Shaping a minibinder against a Halomonadaceae phosphatase domain

The starting design was a 73-residue helical minibinder that rested its second and third helices against loops of the target, a tyrosine-specific protein phosphatase domain-containing protein from Halomonadaceae. Every structure and binding effect described here was computed rather than measured.

Target: MITSIEYTSRRDIERRPANADTVVLSIRGIDERSPRLAKGWTDVLSIQFDDVVPGEGFGCEEPMTLEDARTISGWIRQWASDRRQVKLVIHCNAGVSRSAAVALWAGASLNRPAQGVEGDGRDANPHVRSLLDRTAA

Starting design: QAFDRRASRRALDELRRREREIERALPPGNRILVIFRRHLRSAEEAFGGRDQARFEYYEDLMLKVFRAFLRRQ

The predicted pose of the binder on its target:
């Protein structure tokens, strides 16, 4: 069962000690360095896609794919159904767009508010949200 | 996160200079210029709202667009 939903920046999550009641979704772009996460989180899903809407990129940007969306939604639904009570923390680089879109989707799907550390959700990546909305329950 | 007004003002002024550089090189409907200007409006909104994280987010996006502009010159 997911008891809370939070989205934040890479800088913020790197400063935190790990928490054994928390699962982390770690989002980074193709050319972004891997985050230095403390050891001891209950689970960490790492996934890579750029903060871009198809057609708005300028080169090698790789937007979220439907396969990425299925991986993320499947992992979140798995923890939501688990007997263990866990907090969900989602981060990307800035904590403003990609992580916000996933957290807002999860909040809507689980009937639970998403809490932003860096942003208020207004800049959530619309492509990320749209793909997640299309994943089968 | 505290808003660093002086550093953000300097960054915003530099972003405005880069917008003028793109404008001189590319026609008004060019995708690079259109997207750069859209992000500039968001950066200006973040500056006016003293939102440090949002300002830095759009600044980083605009620097990536500017690098794409330079590669194409």
């Amino acid at each position: 069962m997911i008891t809370s939903i939070e989205y934040t920046s890479r800088r913020d999550i790197e400063r935190r000690p790990a928490n054994a009641d928390t699962v982390v979704l770690s989002i980074r772009g193709i050319d972004e360095r891997s985050p230095r996460l403390a050891k001891g989180w209950t689970d960490v899903l790492s996934i890579q896609f750029d903060d871009v809407v198809p057609g708005e990129g300028f080169g090698c940007e790789e937007p979220m794919t439907l396969e990425d969306a299925r991986t993320i939604s499947g992992w979140i639904r798995q923890w939501a159904s688990d007997r263990r009570q866990v907090k969900l923390v989602i981060h990307c680089n800035a904590g403003v767009s990609r992580s916000a879109a996933v957290a807002l989707w999860a909040g809507a799907s689980l009937n639970r508010p998403a809490q932003g550390v860096e942003g208020d959700g207004r800049d959530a990546n619309p492509h990320v949200r749209s793909l997640l909305d299309r994943t089968a329950a | 996160q505290a808003f660093d007004r002086r550093a953000s003002r300097r960054a915003l002024d530099e972003l405005r200079r880069r917008e003028r550089e793109i404008e001189r090189a590319l026609p008004p409907g060019n995708r690079i210029l259109v997207i750069f200007r859209r992000h500039l409006r968001s950066a200006e909104e973040a500056f006016g709202g003293r939102d440090q994280a949002r300002f830095e987010y759009y600044e980083d996006l605009m620097l990536k667009v500017f690098r794409a502009f330079l590669r194409r010159q």

At one end, the binder's R31, I32, I35, V65 and A68 surrounded the target's F58, while its R38 paired with the target's E56. At the other, the binder's A53, R54 and Y58 met the target's E118, R122 and D123. The binder's Y57 hydrogen-bonded to the target's D51 and S97. Each trial made swaps in the binder and was compared with the best version so far, the working design.

Trial 1. The swaps were I35→K, A53→S and A68→S, replacing nonpolar side chains against the target's E56 and F58, E118, and F58 respectively. Introducing them sharply decreased predicted affinity, and they were dropped. K35 and S53 gained hydrogen bonds, but R31 stopped packing on the target's F58. Polar groups may have suited that ring poorly.

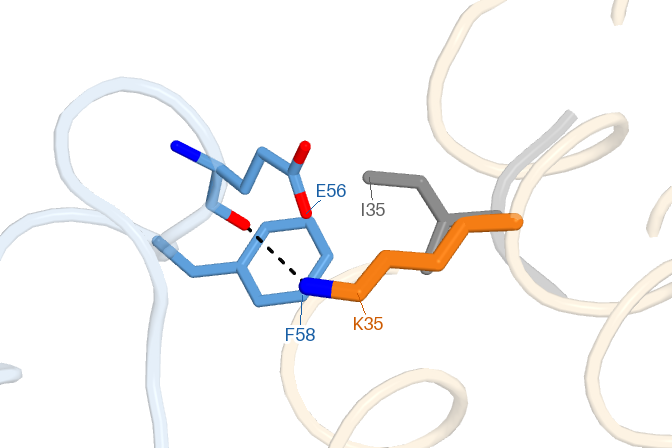
I35→K beside the target's E56 and F58, with the old side chain gray, the new one orange and target residues blue. Only one of the repeated predictions is pictured each time, with dashes for its possible hydrogen bonds; some don't hold up in repeat predictions, and the text doesn't count them.

Trial 2. A53→R lengthened a side chain that lay against the target's E118. The variant was expected to bind as well as the working design, which stayed unchanged. The arginine leaned on the target's V96 and formed no salt bridge with E118, perhaps merely trading one contact for another.

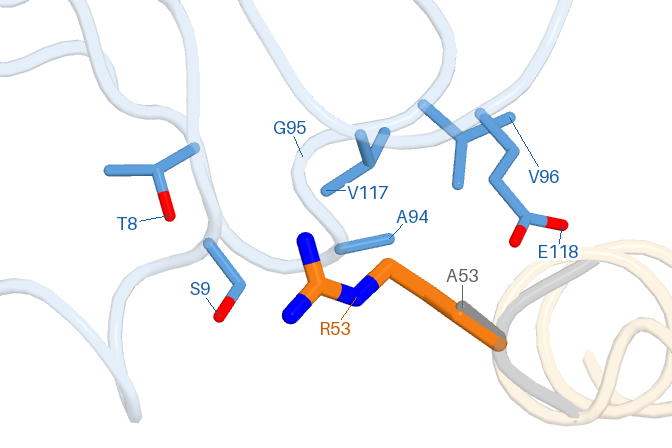
A53→R near the target's V96 and E118.

Trial 3. R31→H replaced an arginine that touched the target's F58 and hydrogen-bonded to its backbone at G55 and G57. The swap seemed favorable to predicted binding and was carried forward. Histidine kept the G57 bond and F58 contact and added packing on E56. A compact polar ring probably fitted this loop better than a long, flexible chain.

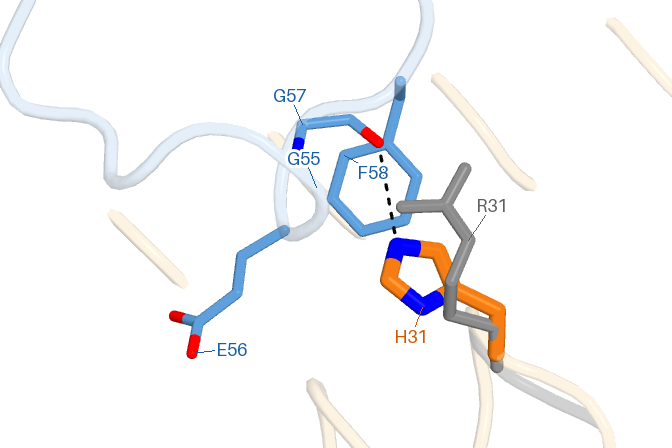
R31→H beside the target's G55, E56, G57 and F58.

Trial 4. H31→I, A53→M and V65→Y altered residues touching the target's E56–F58 stretch, E118 and F58 respectively. When they were introduced, the modelled complex was weaker, so none was kept. Y65 reached the target's E56 backbone, but I31 only grazed G55, and I35 left F58. Losing the histidine's hydrogen bond and packing may have outweighed the gain.

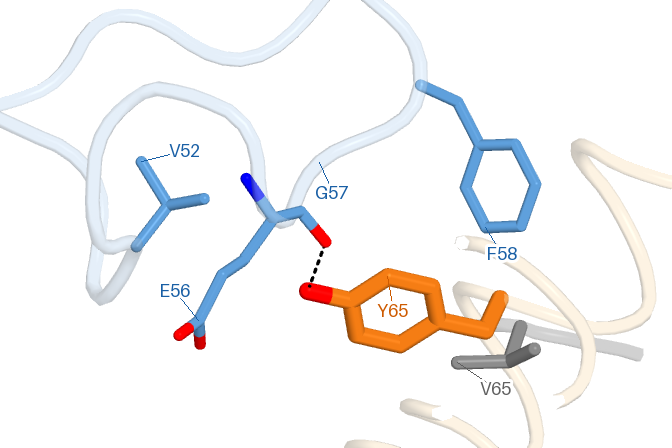
V65→Y near the target's E56, G57 and F58.

Trial 5. I35→V and A68→M changed two neighbors of the target's F58, while A53→E changed the residue against its E118. With these in place, the binder was predicted to fall far short of the working design, and they were discarded. No reliable bound arrangement emerged. Repulsion from E118 or a poorer fit around F58 could have contributed.

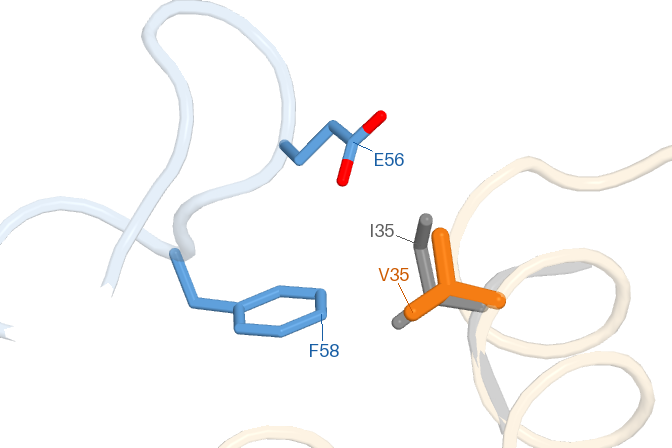
I35→V laid onto the earlier pose, beside the target's E56 and F58.

Trial 6. R38→Y and R54→K replaced the salt-bridge partners of the target's E56 and D123, while A53→F and V65→F enlarged residues against its E118 and F58. Honestly, the prediction looked like a big step backward, and the working design stood. The binder could not be placed confidently, possibly because both ion pairs were disturbed while bulk was added.

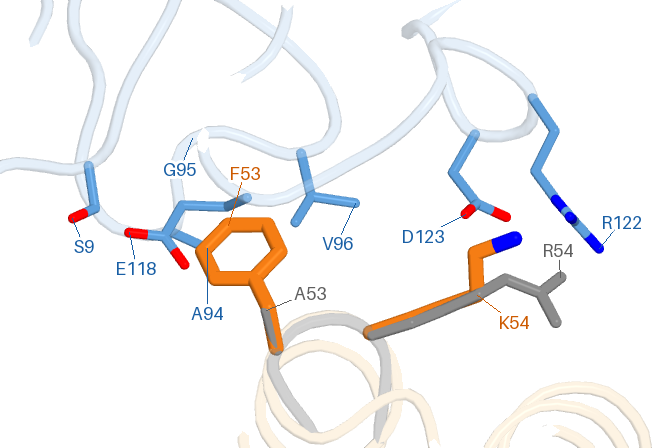
R54→K and A53→F laid onto the earlier pose, near the target's E118, R122 and D123.

Trial 7. Y58→F removed the hydroxyl from a ring that packed against and hydrogen-bonded to the target's D123. Introducing it left predicted affinity essentially unchanged, and tyrosine stayed. Phenylalanine preserved the packing, suggesting that the hydrogen bond contributed little.

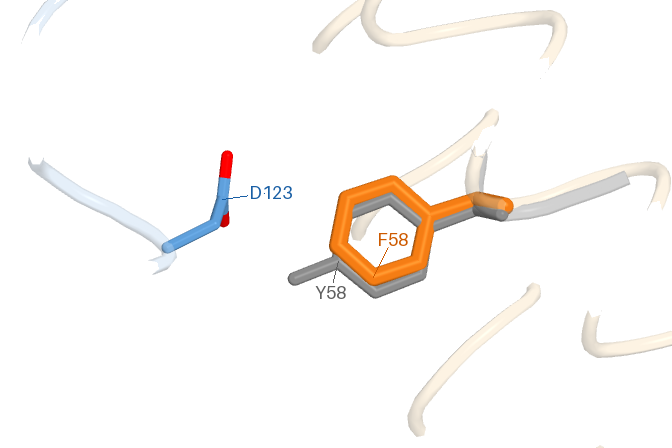
Y58→F beside the target's D123.

Trial 8. Q1→N, R54→I, Y58→W and A68→R came together. Q1 had brushed the target's E118, R54 and Y58 had held its D123, and A68 had touched its F58. The variant was expected to bind far less tightly and was set aside. Its placement was uncertain, though isoleucine could not have preserved the salt bridge to D123.

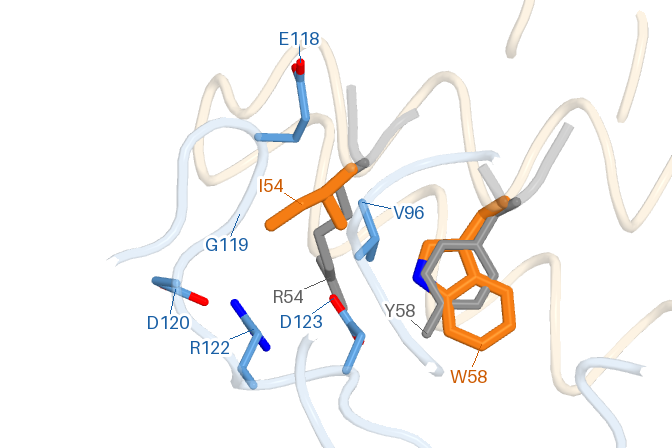
R54→I and Y58→W near the target's R122 and D123.

Trial 9. The swaps were Q1→R, N30→D, E45→D and L61→K. Q1 had grazed the target's E118, and the others had no steady contact. The set seemed favorable to predicted binding and became the working design. D45 formed a salt bridge with the target's R122, while K61 bound both the carboxylate and backbone of the target's D51. These pairings plausibly outweighed R1's closeness to the target's like-charged R11, although no swap was tested alone.

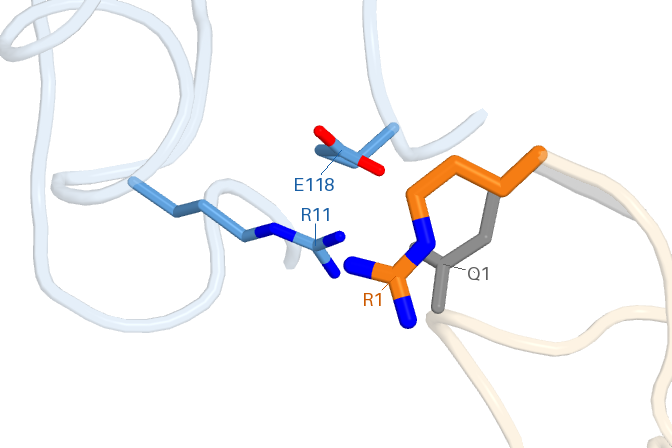
Q1→R near the target's R11 and E118.

Trial 10. H39→F changed a second-helix residue with no lasting target contact. When it was introduced, the modelled complex was about as tight, and histidine stayed. The new ring made no steady contact either, which probably explained the tie.

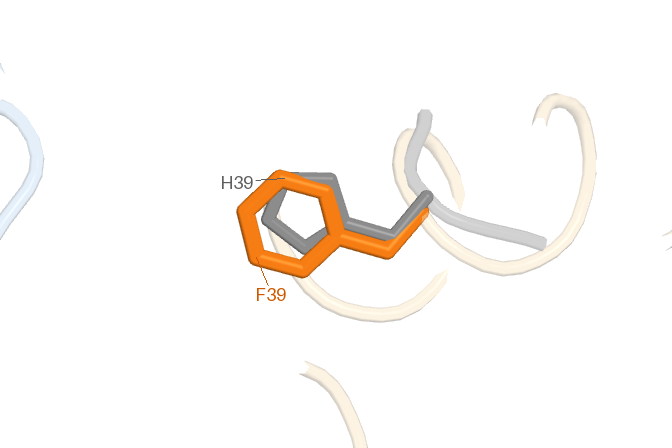
H39→F, with no target residue close enough to draw.

Trial 11. D45→P, D51→E, R54→H and V65→Y changed binder residues that respectively paired with the target's R122, brushed E118, paired with D123 and touched F58. With these in place, the binder was predicted to underperform badly, and they were dropped. No trustworthy pose resulted. Two salt bridges were at risk, and proline may have distorted the second helix.

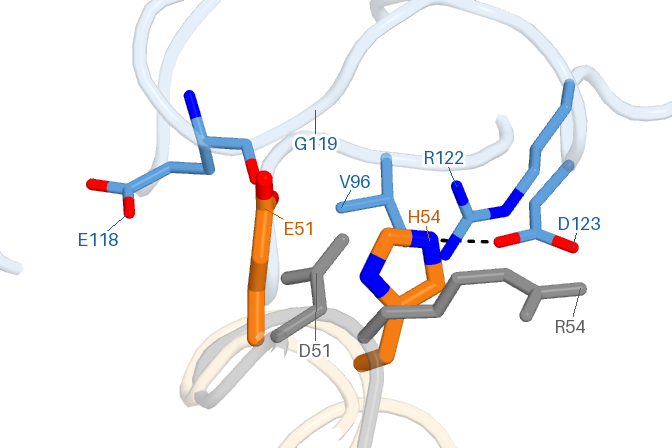
R54→H and D51→E near the target's E118, R122 and D123.

Trial 12. R1→Y, I35→K, D51→M and R54→S replaced binder residues beside the target's R11, F58, E118 and D123 respectively. The mutant looked like a major step backward in predicted binding and was not kept. Its docking was unresolved, but a charge beside F58 and the loss of D123's partner were plausible liabilities.

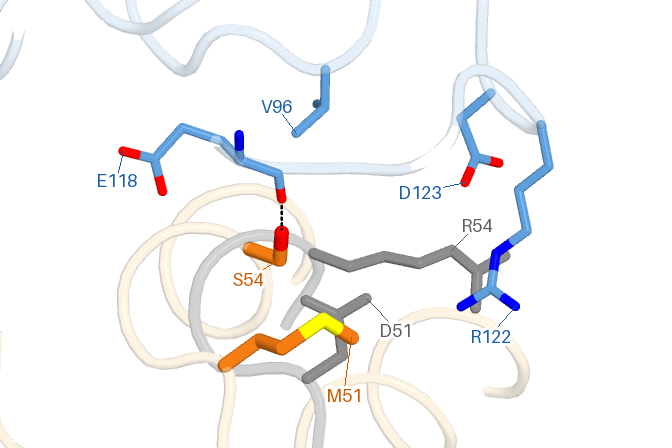
R54→S and D51→M near the target's E118, R122 and D123.

Trial 13. H39→F, Y58→W and V65→A were combined. H39 had no steady contact, Y58 held the target's D123, and V65 touched its F58. Introducing them decreased predicted affinity, so the working design stood. F39 and A65 both met the target's F58, while W58 packed on D123 without a hydrogen bond. Since that bond had seemed dispensable in trial 7, tryptophan's bulk was a likelier, though unproven, culprit.

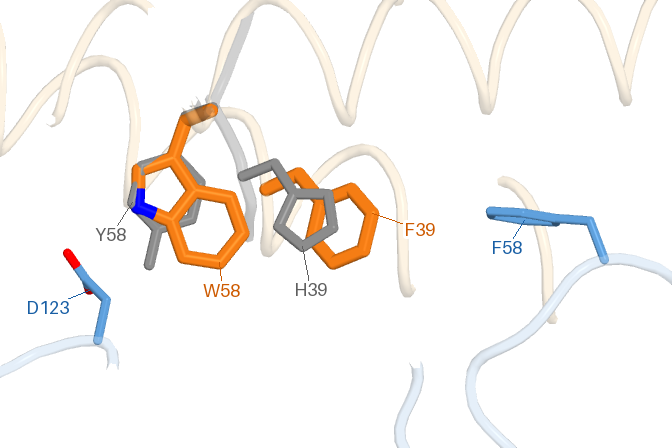
Y58→W and H39→F with the target's D123 and F58.

Trial 14. I35→M and V65→A altered two residues against the target's F58, and F66→Y altered one without steady contact. The variant was expected to bind more tightly, and all three were carried forward. M35 reached both E56 and F58 of the target, A65 still touched F58, and Y66 stayed clear. Flexible methionine and small alanine may have made a better-shaped seat for the ring, though their contributions were not separated.

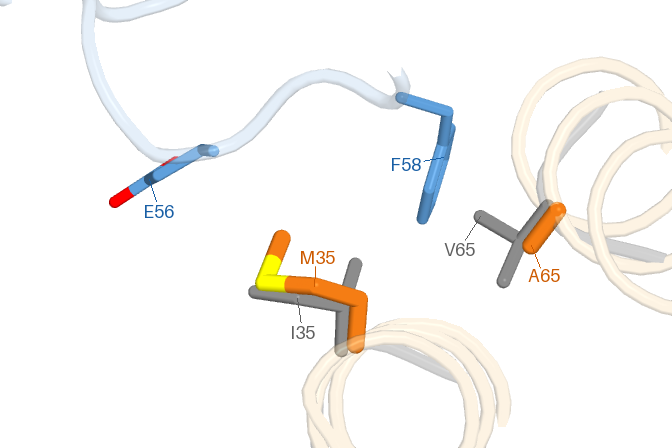
I35→M and V65→A beside the target's E56 and F58.

Trial 15. M35→H, A53→H, R54→D and K61→Y replaced residues meeting the target's E56 and F58, E118, D123 and D51 respectively. They seemed strongly unfavorable to predicted binding and were discarded. No dependable complex emerged. Removing two positive partners and putting an acid opposite D123 probably spoiled the charge match.

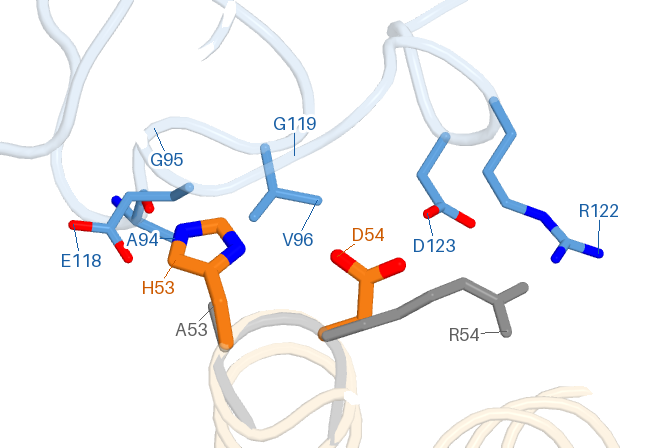
R54→D and A53→H laid onto the earlier pose, near the target's E118, R122 and D123.

Trial 16. H31→Y enlarged the ring that packed on the target's E56 and F58 and bonded to its G57 backbone. When it was introduced, the modelled complex was weaker, so histidine stayed. The hydrogen bond moved to the target's E56 backbone, and M35 lost contact with E56. Tyrosine was probably too large to share this space well.

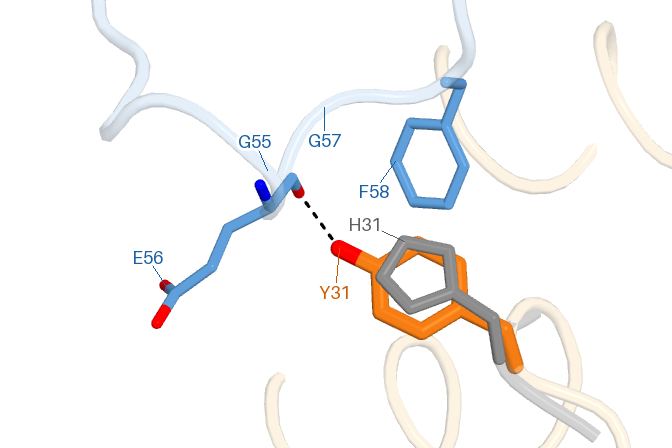
H31→Y beside the target's G55, E56, G57 and F58.

Trial 17. I32→L, M35→L, Y58→H and R71→K came together. I32 and M35 had packed on the target's F58, M35 also on E56; Y58 had held D123, and R71 had skimmed F58. With these in place, the binder was predicted to trail the working design by far, and none was kept. L35 missed the target's E56 and K71 lost touch, but most contacts survived and H31 gained a hydrogen bond. The contacts did not explain so large a drop.

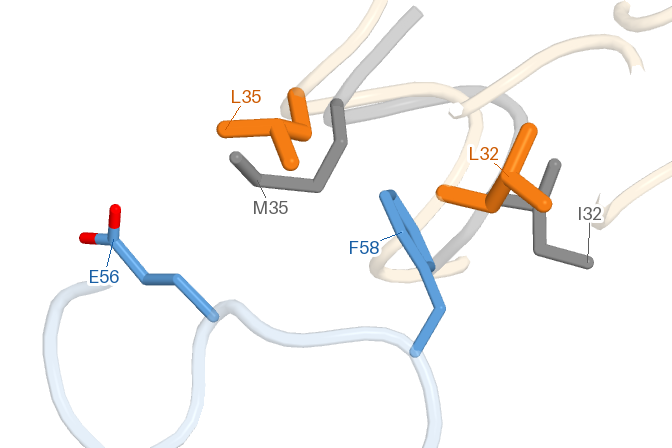
M35→L and I32→L beside the target's E56 and F58.

Trial 18. D51→E lengthened a binder loop residue that had grazed the target's E118. Honestly, the prediction looked like a wash, and aspartate stayed. Glutamate paired with the target's R122 but also approached its D120, so attraction and repulsion may have cancelled.

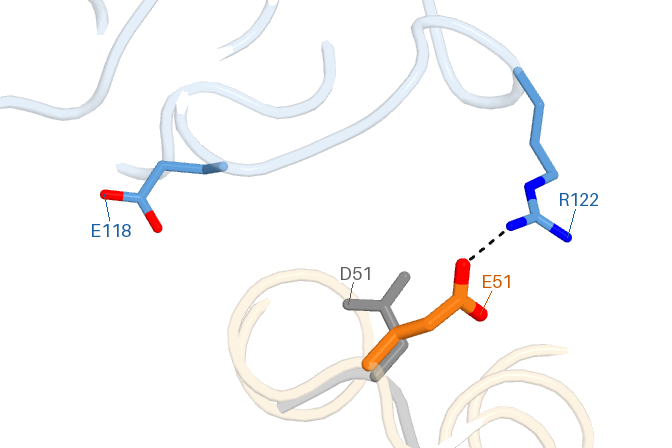
The binder's D51→E near the target's E118 and R122.

The best design overall came from trial 14 and carried Q1→R, N30→D, R31→H, I35→M, E45→D, L61→K, V65→A and F66→Y. It had a confidently modelled interface and was predicted to bind far better than the start.

Final design: RAFDRRASRRALDELRRREREIERALPPGDHILVMFRRHLRSAEDAFGGRDQARFEYYEDKMLKAYRAFLRRQ

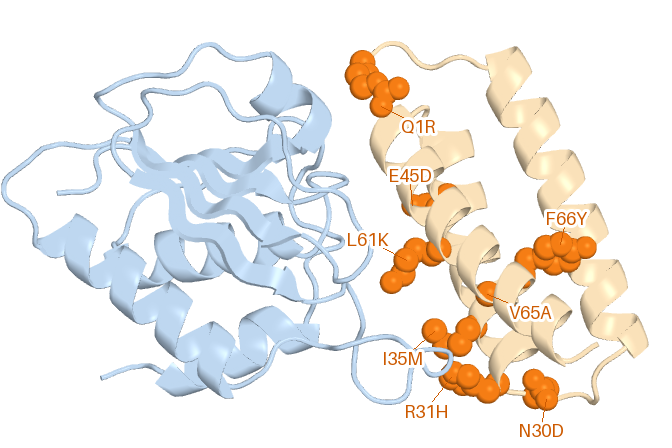
The final complex, with the target pale blue, the binder pale orange and side chains that differ from the start as orange spheres.

Against this target, the predictions favored a close-fitting, mostly nonpolar seat for its F58, built from the binder's I32, M35, A65 and A68. Beside it, position 31 did best with histidine, which combined packing with a backbone hydrogen bond, while tyrosine did worse. Variants with lysine at 35 or an aromatic ring at 65 fared poorly, though always alongside other swaps.

The predictions also favored complementary charges: the binder's R38, D45, R54 and K61 opposite the target's E56, R122, D123 and D51 respectively. Every variant lacking R54 fell sharply, so it seemed prudent to keep, although it was never swapped alone. Binder position 58 accepted tyrosine or phenylalanine, and Y57 made extensive contacts but went untested. The main things to avoid, on these predictions, were crowding the target's F58 loop, placing charge against that ring and removing established salt bridges.